# Fitting a nanobody to a LAGLIDADG protein

The nanobody covers a patch of strands and loops where hydrophobic side chains lie among charged ones and exposed backbone offers hydrogen bonds. This surface belongs to a homing endonuclease LAGLIDADG domain-containing protein from Bacillales. All structures and binding effects here are predicted by computer, not measured in a laboratory.

Target sequence: MKSLAECFKDLGFISDIPRYREGEKHYFYRVFVKDLSENTSLIVEGYRKMGYSTYRFSFYKATFVDKGRKINEKVYLENASPFQVLQRVRSFINYIERSS

Starting nanobody: QVQLQESGGGLVQAGGSLRLSCTVSGRTDGIDIRGWFRQAAGKGREFVAAMSWNAGSTYHTDSVKGRFTISKDSAKNTMYLQMNSLKPEDTAVYYCAHRDSIGAFSGDHNYPNWGQGTQVTVSS

Here is the predicted structure of the unmutated complex.
Amino acid sequence: MKSLAECFKDLGFISDIPRYREGEKHYFYRVFVKDLSENTSLIVEGYRKMGYSTYRFSFYKATFVDKGRKINEKVYLENASPFQVLQRVRSFINYIERSS
Amino acid sequence: QVQLQESGGGLVQAGGSLRLSCTVSGRTDGIDIRGWFRQAAGKGREFVAAMSWNAGSTYHTDSVKGRFTISKDSAKNTMYLQMNSLKPEDTAVYYCAHRDSIGAFSGDHNYPNWGQGTQVTVSS
Repeated sequence: MKSLAECFKDLGFISDIPRYREGEKHYFYRVFVKDLSENTSLIVEGYRKMGYSTYRFSFYKATFVDKGRKINEKVYLENASPFQVLQRVRSFINYIERSS
Repeated sequence: QVQLQESGGGLVQAGGSLRLSCTVSGRTDGIDIRGWFRQAAGKGREFVAAMSWNAGSTYHTDSVKGRFTISKDSAKNTMYLQMNSLKPEDTAVYYCAHRDSIGAFSGDHNYPNWGQGTQVTVSS
């Protein structure tokens, strides 16, 4: 069974798990990014509060300008389970690939 | 404040190999994305490859996939670009870049911190 990270890699996403100094954050964060162009990406962000067992995800498209400032954000999913977000992203990728 | 220094450029014949290095100094807490870009004379700067420093995830543009490999040495805080099967079309100044925010990996405007560049020249 493939991990969530492996599934997103198969879909063309790069992942990151930021490192924070001890005591700096009260949650765990991970992100998956797939470029649609030089300035526009699909973003899957996951948060897990300390003491909780699972991540909750959002999935959106945004344009990044001026050293990463985000504009034209379109949210496709919020507060989703790993399974829900993966299914929604797969459906989205299939749609855009069939339209090209 | 983050500072980057490239090295390892030079003149090489087509089919040859070079390894570029990018050493990063300064504070790199949080998101740590490092990329390689290149700029040929008279052209815009183009994306080559990127790495998530903490996760080790990598991405290469299609034209270099299979020929170029991005890697790191965490102890030296140094990113490498191993370039094999070099072509005259790879001739450019190669830059490394860093950012601490999410954004499109291939957009140079998303990176606030840049090295000075190192010249790679591939003769036919």

Numbering runs sequentially along each chain rather than following an antibody scheme. Every change is in the binder, whose recognition loops are CDR1, CDR2 and CDR3. Each trial is compared with the current lead, initially the starting nanobody.

## Trial 1: tyrosine 59 to arginine, alanine 104 to proline

Problem: What do a charge in CDR2 and a rigid ring in CDR3 do?

Solution: Predicted binding is essentially unchanged, so the current lead stays. Arg59 hydrogen-bonds to the backbone of target Gly12, and Pro104 extends alanine's contact with target Asn39 to Glu38, Thr40 and Phe64. Binder Gly107 loses its backbone bond to target Glu38, perhaps offsetting these gains.

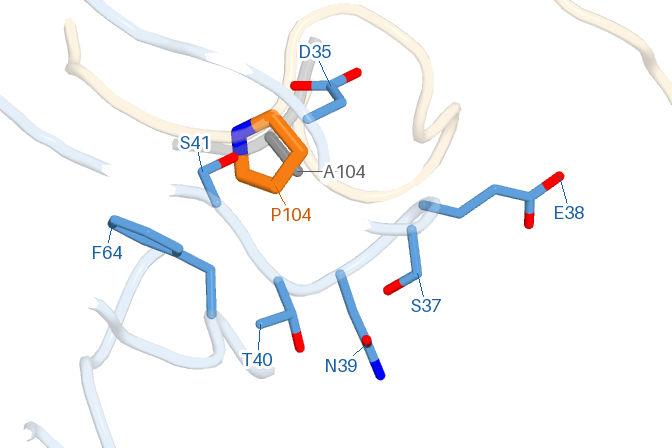
Alanine 104 to proline near target Glu38, Asn39, Thr40 and Phe64, with the old side chain gray, the new orange and the target blue. These views use one predicted model apiece and draw its polar contacts as dashes; the text counts only contacts that most of the models share.

## Trial 2: asparagine 54 to leucine, asparagine 110 to leucine

Problem: What happens when amides in CDR2 and CDR3 become hydrophobic?

Solution: The pair is predicted to weaken binding greatly and is dropped. Asn54 lay against target Arg19, while Asn110 grazed target Glu38, Phe64 and their neighbors. The variant has no reliable modelled placement, so contacts cannot assign blame.

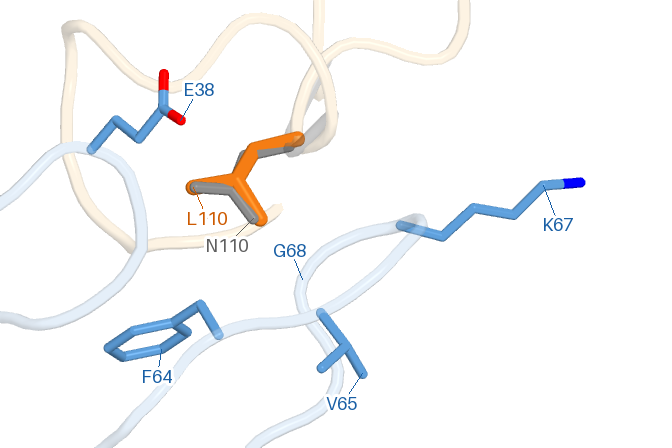
Asparagine 110 to leucine near target Glu38, Phe64 and Lys67.

## Trial 3: alanine 55 to histidine, isoleucine 102 to glutamate

Problem: How do a larger CDR2 residue and an acidic CDR3 residue fare?

Solution: Predicted binding falls sharply, and neither is kept. Ala55 sat against target Asp16, and Ile102 against target Val31 and Phe64. No dependable complex emerges, but crowding by histidine or a charge on hydrophobic surface could be responsible.

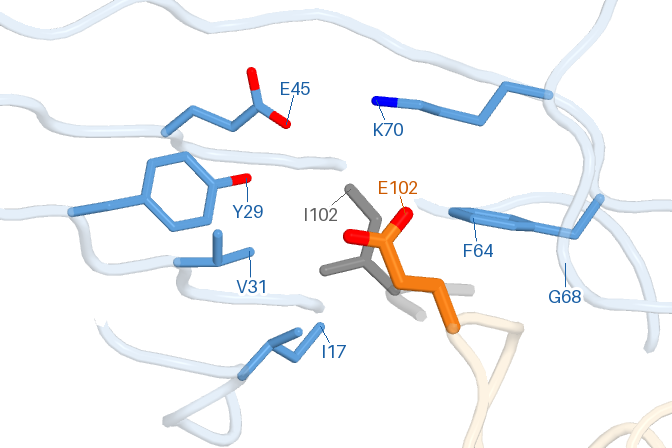
Isoleucine 102 to glutamate near target Val31, Glu45 and Phe64.

## Trial 4: serine 106 to arginine, asparagine 110 to glutamine

Problem: What comes of lengthening two polar CDR3 side chains?

Solution: Predicted binding improves, and both changes enter the current lead. Ser106 already hydrogen-bonded to target Asp35; arginine adds packing and a salt bridge to that acid. Gln110, longer than asparagine, packs against target Phe64 and hydrogen-bonds to its backbone. Either change could supply the benefit.

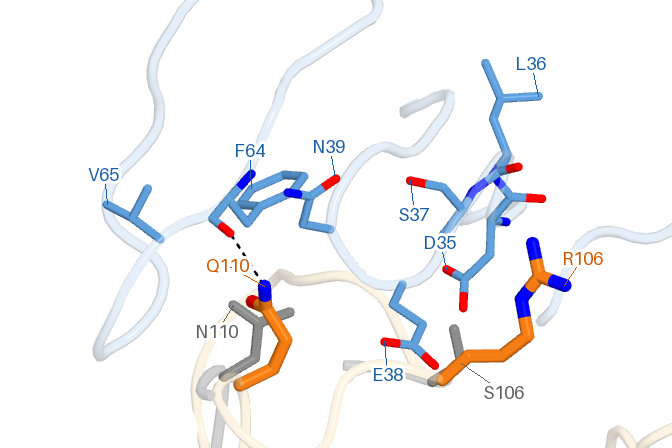
Serine 106 to arginine and asparagine 110 to glutamine near target Asp35, Asn39 and Phe64.

## Trial 5: aspartate 29 to phenylalanine, asparagine 54 to leucine, histidine 109 to serine

Problem: What follows from one change in each loop?

Solution: Together they are predicted to strengthen binding and are carried forward. Phe29 trades a salt bridge with target Arg21 for packing along Arg19, Tyr20 and Arg21. Leu54 trades a hydrogen bond to the backbone of target Ile17 for packing across Ile17, Pro18 and Arg19. Ser109 gives up histidine's contact with target Asn39.

This target loop seems to welcome nonpolar cover, which even arginine's long stem can accept. Leucine's acceptance here also casts suspicion on Leu110 in trial 2.

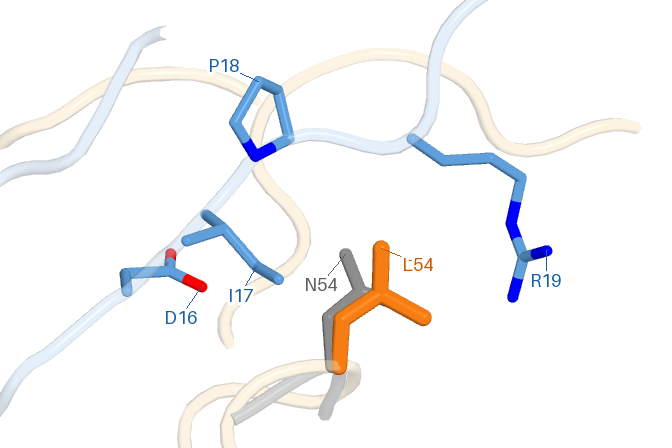
Asparagine 54 to leucine near target Ile17, Pro18 and Arg19.

## Trial 6: phenylalanine 29 to aspartate, glutamine 110 to asparagine

Problem: What if these CDR1 and CDR3 positions regain their starting residues?

Solution: Predicted binding is greatly reduced, so the current lead stands. Asp29 loses the ring's packing on target Arg19 through Arg21 without recovering its salt bridge. Asn110 still touches target Phe64 but lacks glutamine's hydrogen bond to its backbone. Both losses may matter.

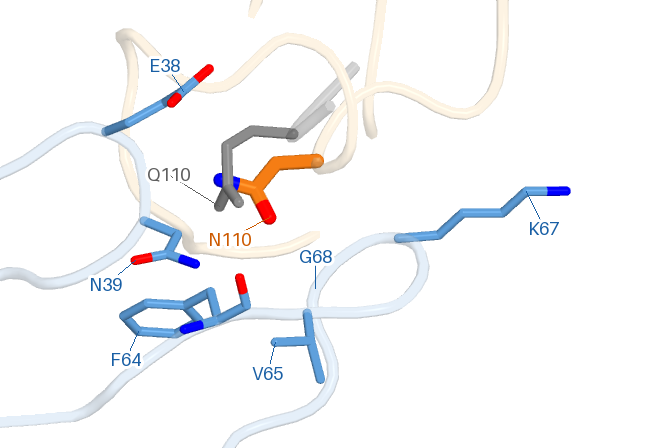
Glutamine 110 to asparagine near target Asn39 and Phe64.

## Trial 7: serine 101 to arginine, phenylalanine 105 to serine

Problem: How does CDR3 respond when one residue grows and another shrinks?

Solution: A large loss of predicted binding rules out the pair, whose placement is uncertain. Phe105 covered target Ile14, Val33 and Asp35, which serine is probably too small to do. Ser101 only skirted target Lys67, whose charge might repel arginine.

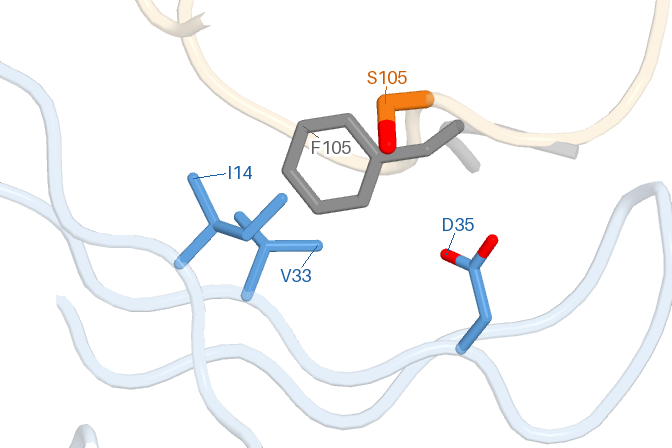
Phenylalanine 105 to serine, laid onto the earlier design's pose, near target Ile14, Val33 and Asp35.

## Trial 8: serine 52 to glycine, serine 101 to glycine

Problem: What does removing a side chain from both CDR2 and CDR3 do?

Solution: It is predicted to strengthen binding, and both glycines join the current lead. Position 52 loses its hydrogen bond to the backbone of target Ser15 and its packing on Asp16, while Gly101 makes no lasting contact. However, binder Ile31 now reaches target Ile17, Tyr29 and Val31. Extra room or flexibility may let the loops settle more closely.

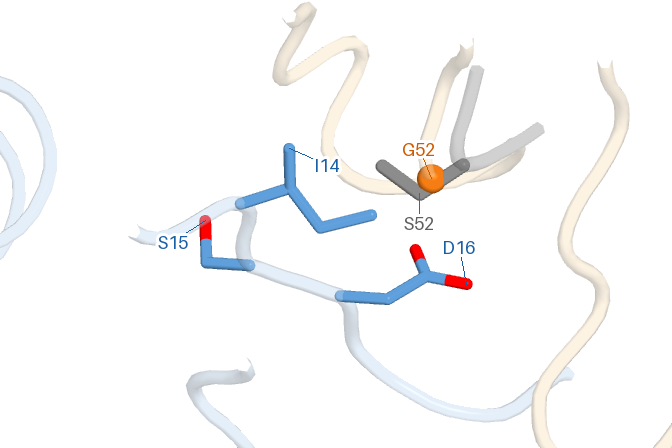
Serine 52 to glycine near target Ile14, Ser15 and Asp16.

## Trial 9: glycine 52 to serine, leucine 54 to serine, glutamine 110 to asparagine

Problem: How do two CDR2 hydroxyls and a shorter CDR3 amide perform?

Solution: Predicted binding drops steeply, and all three are discarded. Each new side chain hydrogen-bonds to target backbone, at Ser15, Ile17 and Glu38 respectively. Yet position 54 stops covering target Pro18 and Arg19, position 110 loses its bond to target Phe64, and binder Ile31 leaves target Val31. The new bonds apparently cannot compensate.

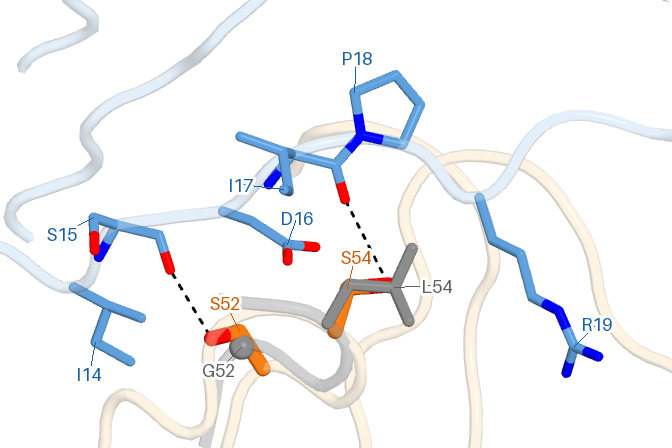
Leucine 54 to serine and glycine 52 to serine along target Ile14 through Arg19.

## Trial 10: glycine 30 to glutamine, serine 57 to threonine

Problem: What is the effect of added bulk in CDR1 and CDR2?

Solution: Predicted binding is reduced, leaving the current lead in place. Gln30 lacks glycine's backbone bond to target Arg19, and binder Phe29 slips off target Tyr20, suggesting a disturbed loop. Thr57 hydrogen-bonds to target Ser15 but loses serine's packing on Ile14 and Ser15.

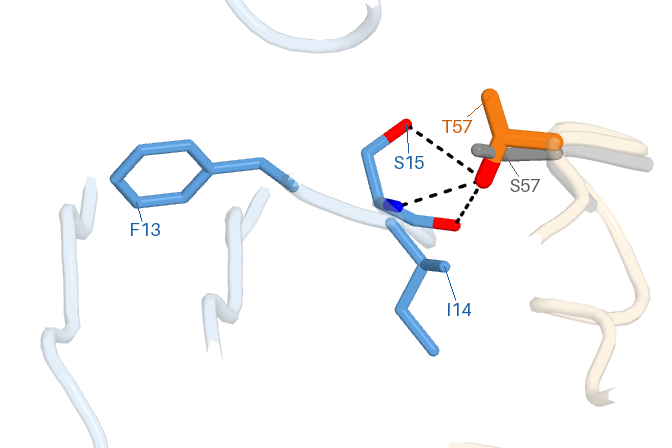
Serine 57 to threonine near target Ile14 and Ser15.

## Trial 11: arginine 27 to glutamate, threonine 28 to asparagine, serine 57 to phenylalanine

Problem: What results from two polar CDR1 changes and a CDR2 ring?

Solution: The set is predicted to weaken binding and is not adopted. Neither residue at 27 holds a target contact, and Asn28 loses threonine's backbone bond to target Arg19. Phe57 reaches target Ala5 and Lys9 but cannot make serine's bond to Ser15. Binder Thr58 also loses its backbone bond to target Lys9, so broader packing may cost alignment.

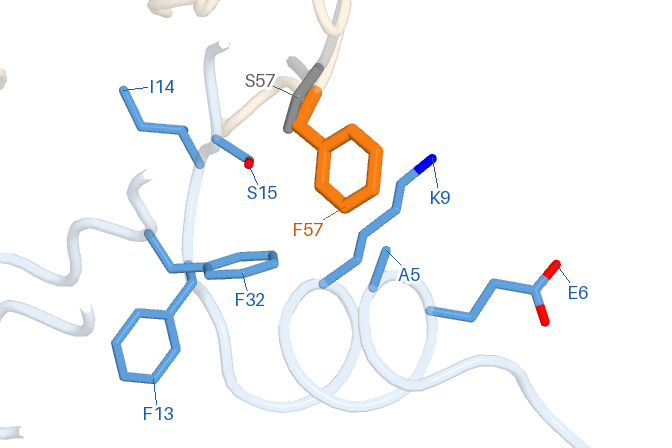
Serine 57 to phenylalanine near target Ala5, Lys9, Ile14 and Ser15.

## Trial 12: glycine 52 to aspartate, alanine 55 to proline, serine 57 to proline

Problem: How does CDR2 respond to an acid and two prolines?

Solution: Predicted binding is far weaker, with no trustworthy placement, and none is retained. Asp52 could repel nearby target Asp16. Proline lacks both a backbone NH and a hydroxyl, so it may break the bonds from Ala55 to target Asp16 and from Ser57 to target Ser15.

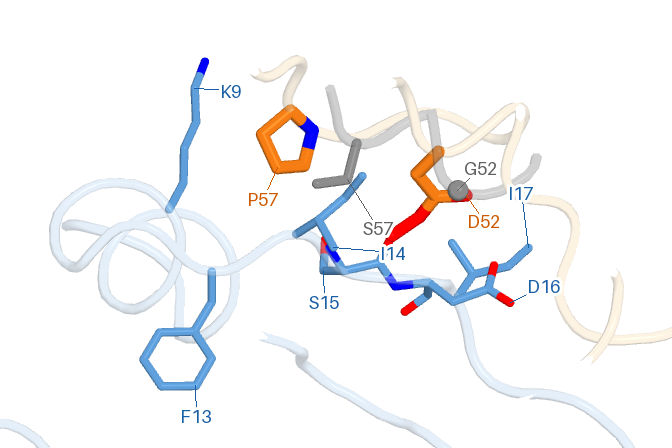
Glycine 52 to aspartate and serine 57 to proline near target Ile14, Ser15 and Asp16.

## Trial 13: phenylalanine 29 to tryptophan, glycine 52 to proline

Problem: What do a larger CDR1 ring and a stiffer CDR2 bring?

Solution: They are predicted to weaken binding, and the current lead remains. Trp29 covers the same target residues as phenylalanine. Pro52 presses on target Ile14 and Asp16, which glycine only brushed, perhaps displacing its neighbors: binder Ile33 and Ser57 leave that isoleucine, and binder Trp53 loses its backbone bond to the aspartate.

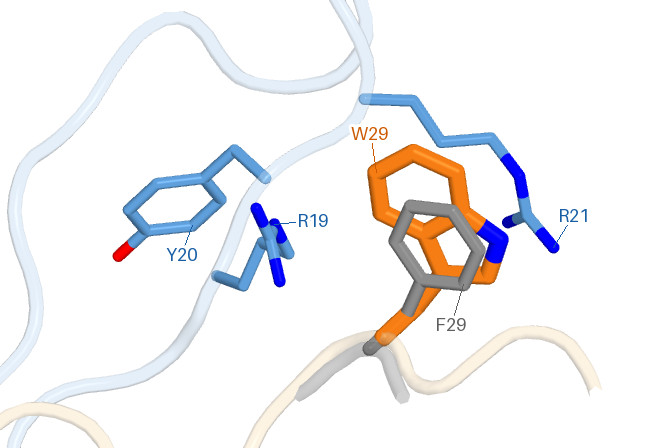
Phenylalanine 29 to tryptophan near target Arg19, Tyr20 and Arg21.

## Trial 14: leucine 54 to proline, alanine 104 to threonine

Problem: What happens with a ring in CDR2 and a hydroxyl in CDR3?

Solution: Predicted binding suffers heavily, so both are dropped. Thr104 adds packing around target Asn39 and a bond to the backbone of Glu38. Pro54, however, loses leucine's backbone bond to target Asp16 and its packing on Ile17 through Arg19. Binder Phe29 also leaves target Arg19 and Tyr20, and these losses probably dominate.

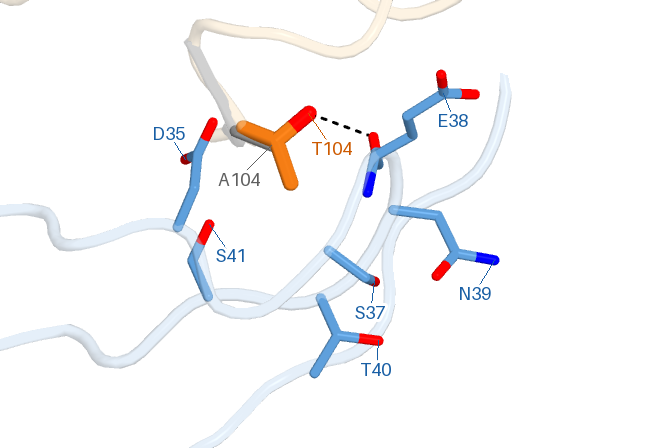
Alanine 104 to threonine near target Asp35, Glu38, Asn39 and Thr40.

## Trial 15: glycine 52 to asparagine, threonine 58 to asparagine, tyrosine 59 to valine

Problem: How do two amides and a smaller hydrophobic residue suit CDR2?

Solution: The trio is predicted to weaken binding severely and is set aside. Asn52 gains hydrogen bonds to target Ser15 and Asp16, but Asn58 loses the backbone bond to target Lys9, and Val59 loses tyrosine's contact with target Gly12 and Ile14. Binder Phe29 loses its packing too, suggesting a wider shift.

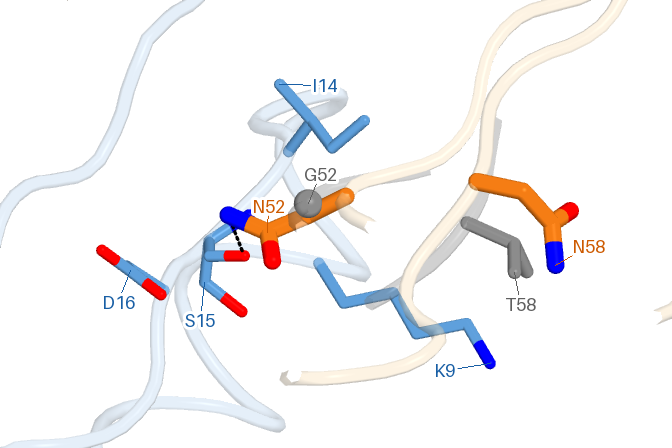
Glycine 52 to asparagine and threonine 58 to asparagine near target Lys9, Ile14, Ser15 and Asp16.

## Trial 16: isoleucine 102 to methionine, arginine 106 to threonine

Problem: What do a flexible hydrophobic chain and a short neutral one do in CDR3?

Solution: Predicted binding is about the same, and the current lead is retained. Like isoleucine, Met102 contacts target Val31, Ile43, Glu45 and Phe64. Thr106 loses the salt bridge to target Asp35 but keeps hydrogen bonds and packing there, suggesting that the charge is dispensable.

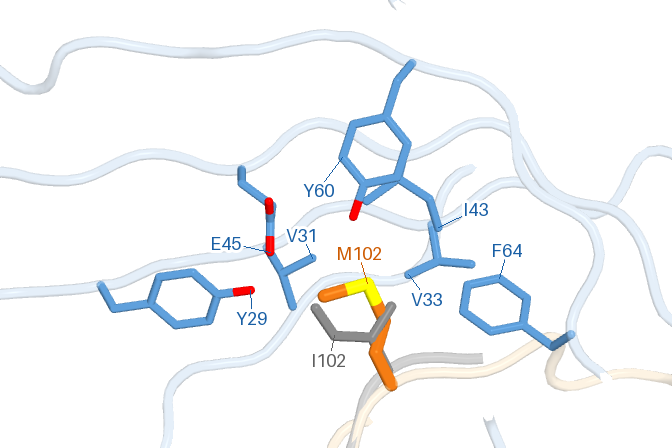
Isoleucine 102 to methionine near target Val31, Ile43, Glu45 and Phe64.

## What this target wants from a binder

The best design comes from trial 8 and also carries the changes from trials 4 and 5. It has a confidently modelled interface and far stronger predicted binding than the start.

Final nanobody: QVQLQESGGGLVQAGGSLRLSCTVSGRTFGIDIRGWFRQAAGKGREFVAAMGWLAGSTYHTDSVKGRFTISKDSAKNTMYLQMNSLKPEDTAVYYCAHRDGIGAFRGDSQYPNWGQGTQVTVSS

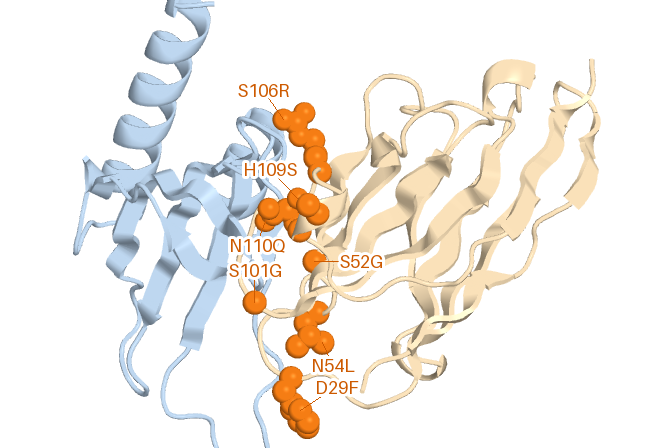
The final complex, with the target pale blue, the binder pale orange and side chains that differ from the start as orange spheres.

Because changes came in groups, individual preferences are inferences. The predictions favor hydrophobic cover: binder Phe29 and Leu54 over the target loop from Ile17 to Arg21, Ile31 reaching target Tyr29 and Val31, isoleucine or methionine at 102 against target Val31 and Phe64, and Phe105 over target Ile14 and Val33.

They also favor well-placed polar contacts: arginine or threonine at binder 106 for target Asp35, Gln110 for the backbone of target Phe64, and Ser57 for that of target Ser15. Glycines at binder 30 and 52 appear to leave room for backbone bonds to target Arg19 and Asp16.

The predictions argue against prolines in CDR2, bulk at 52, acid at 102, and extra contacts gained at the expense of this packing and backbone pairing.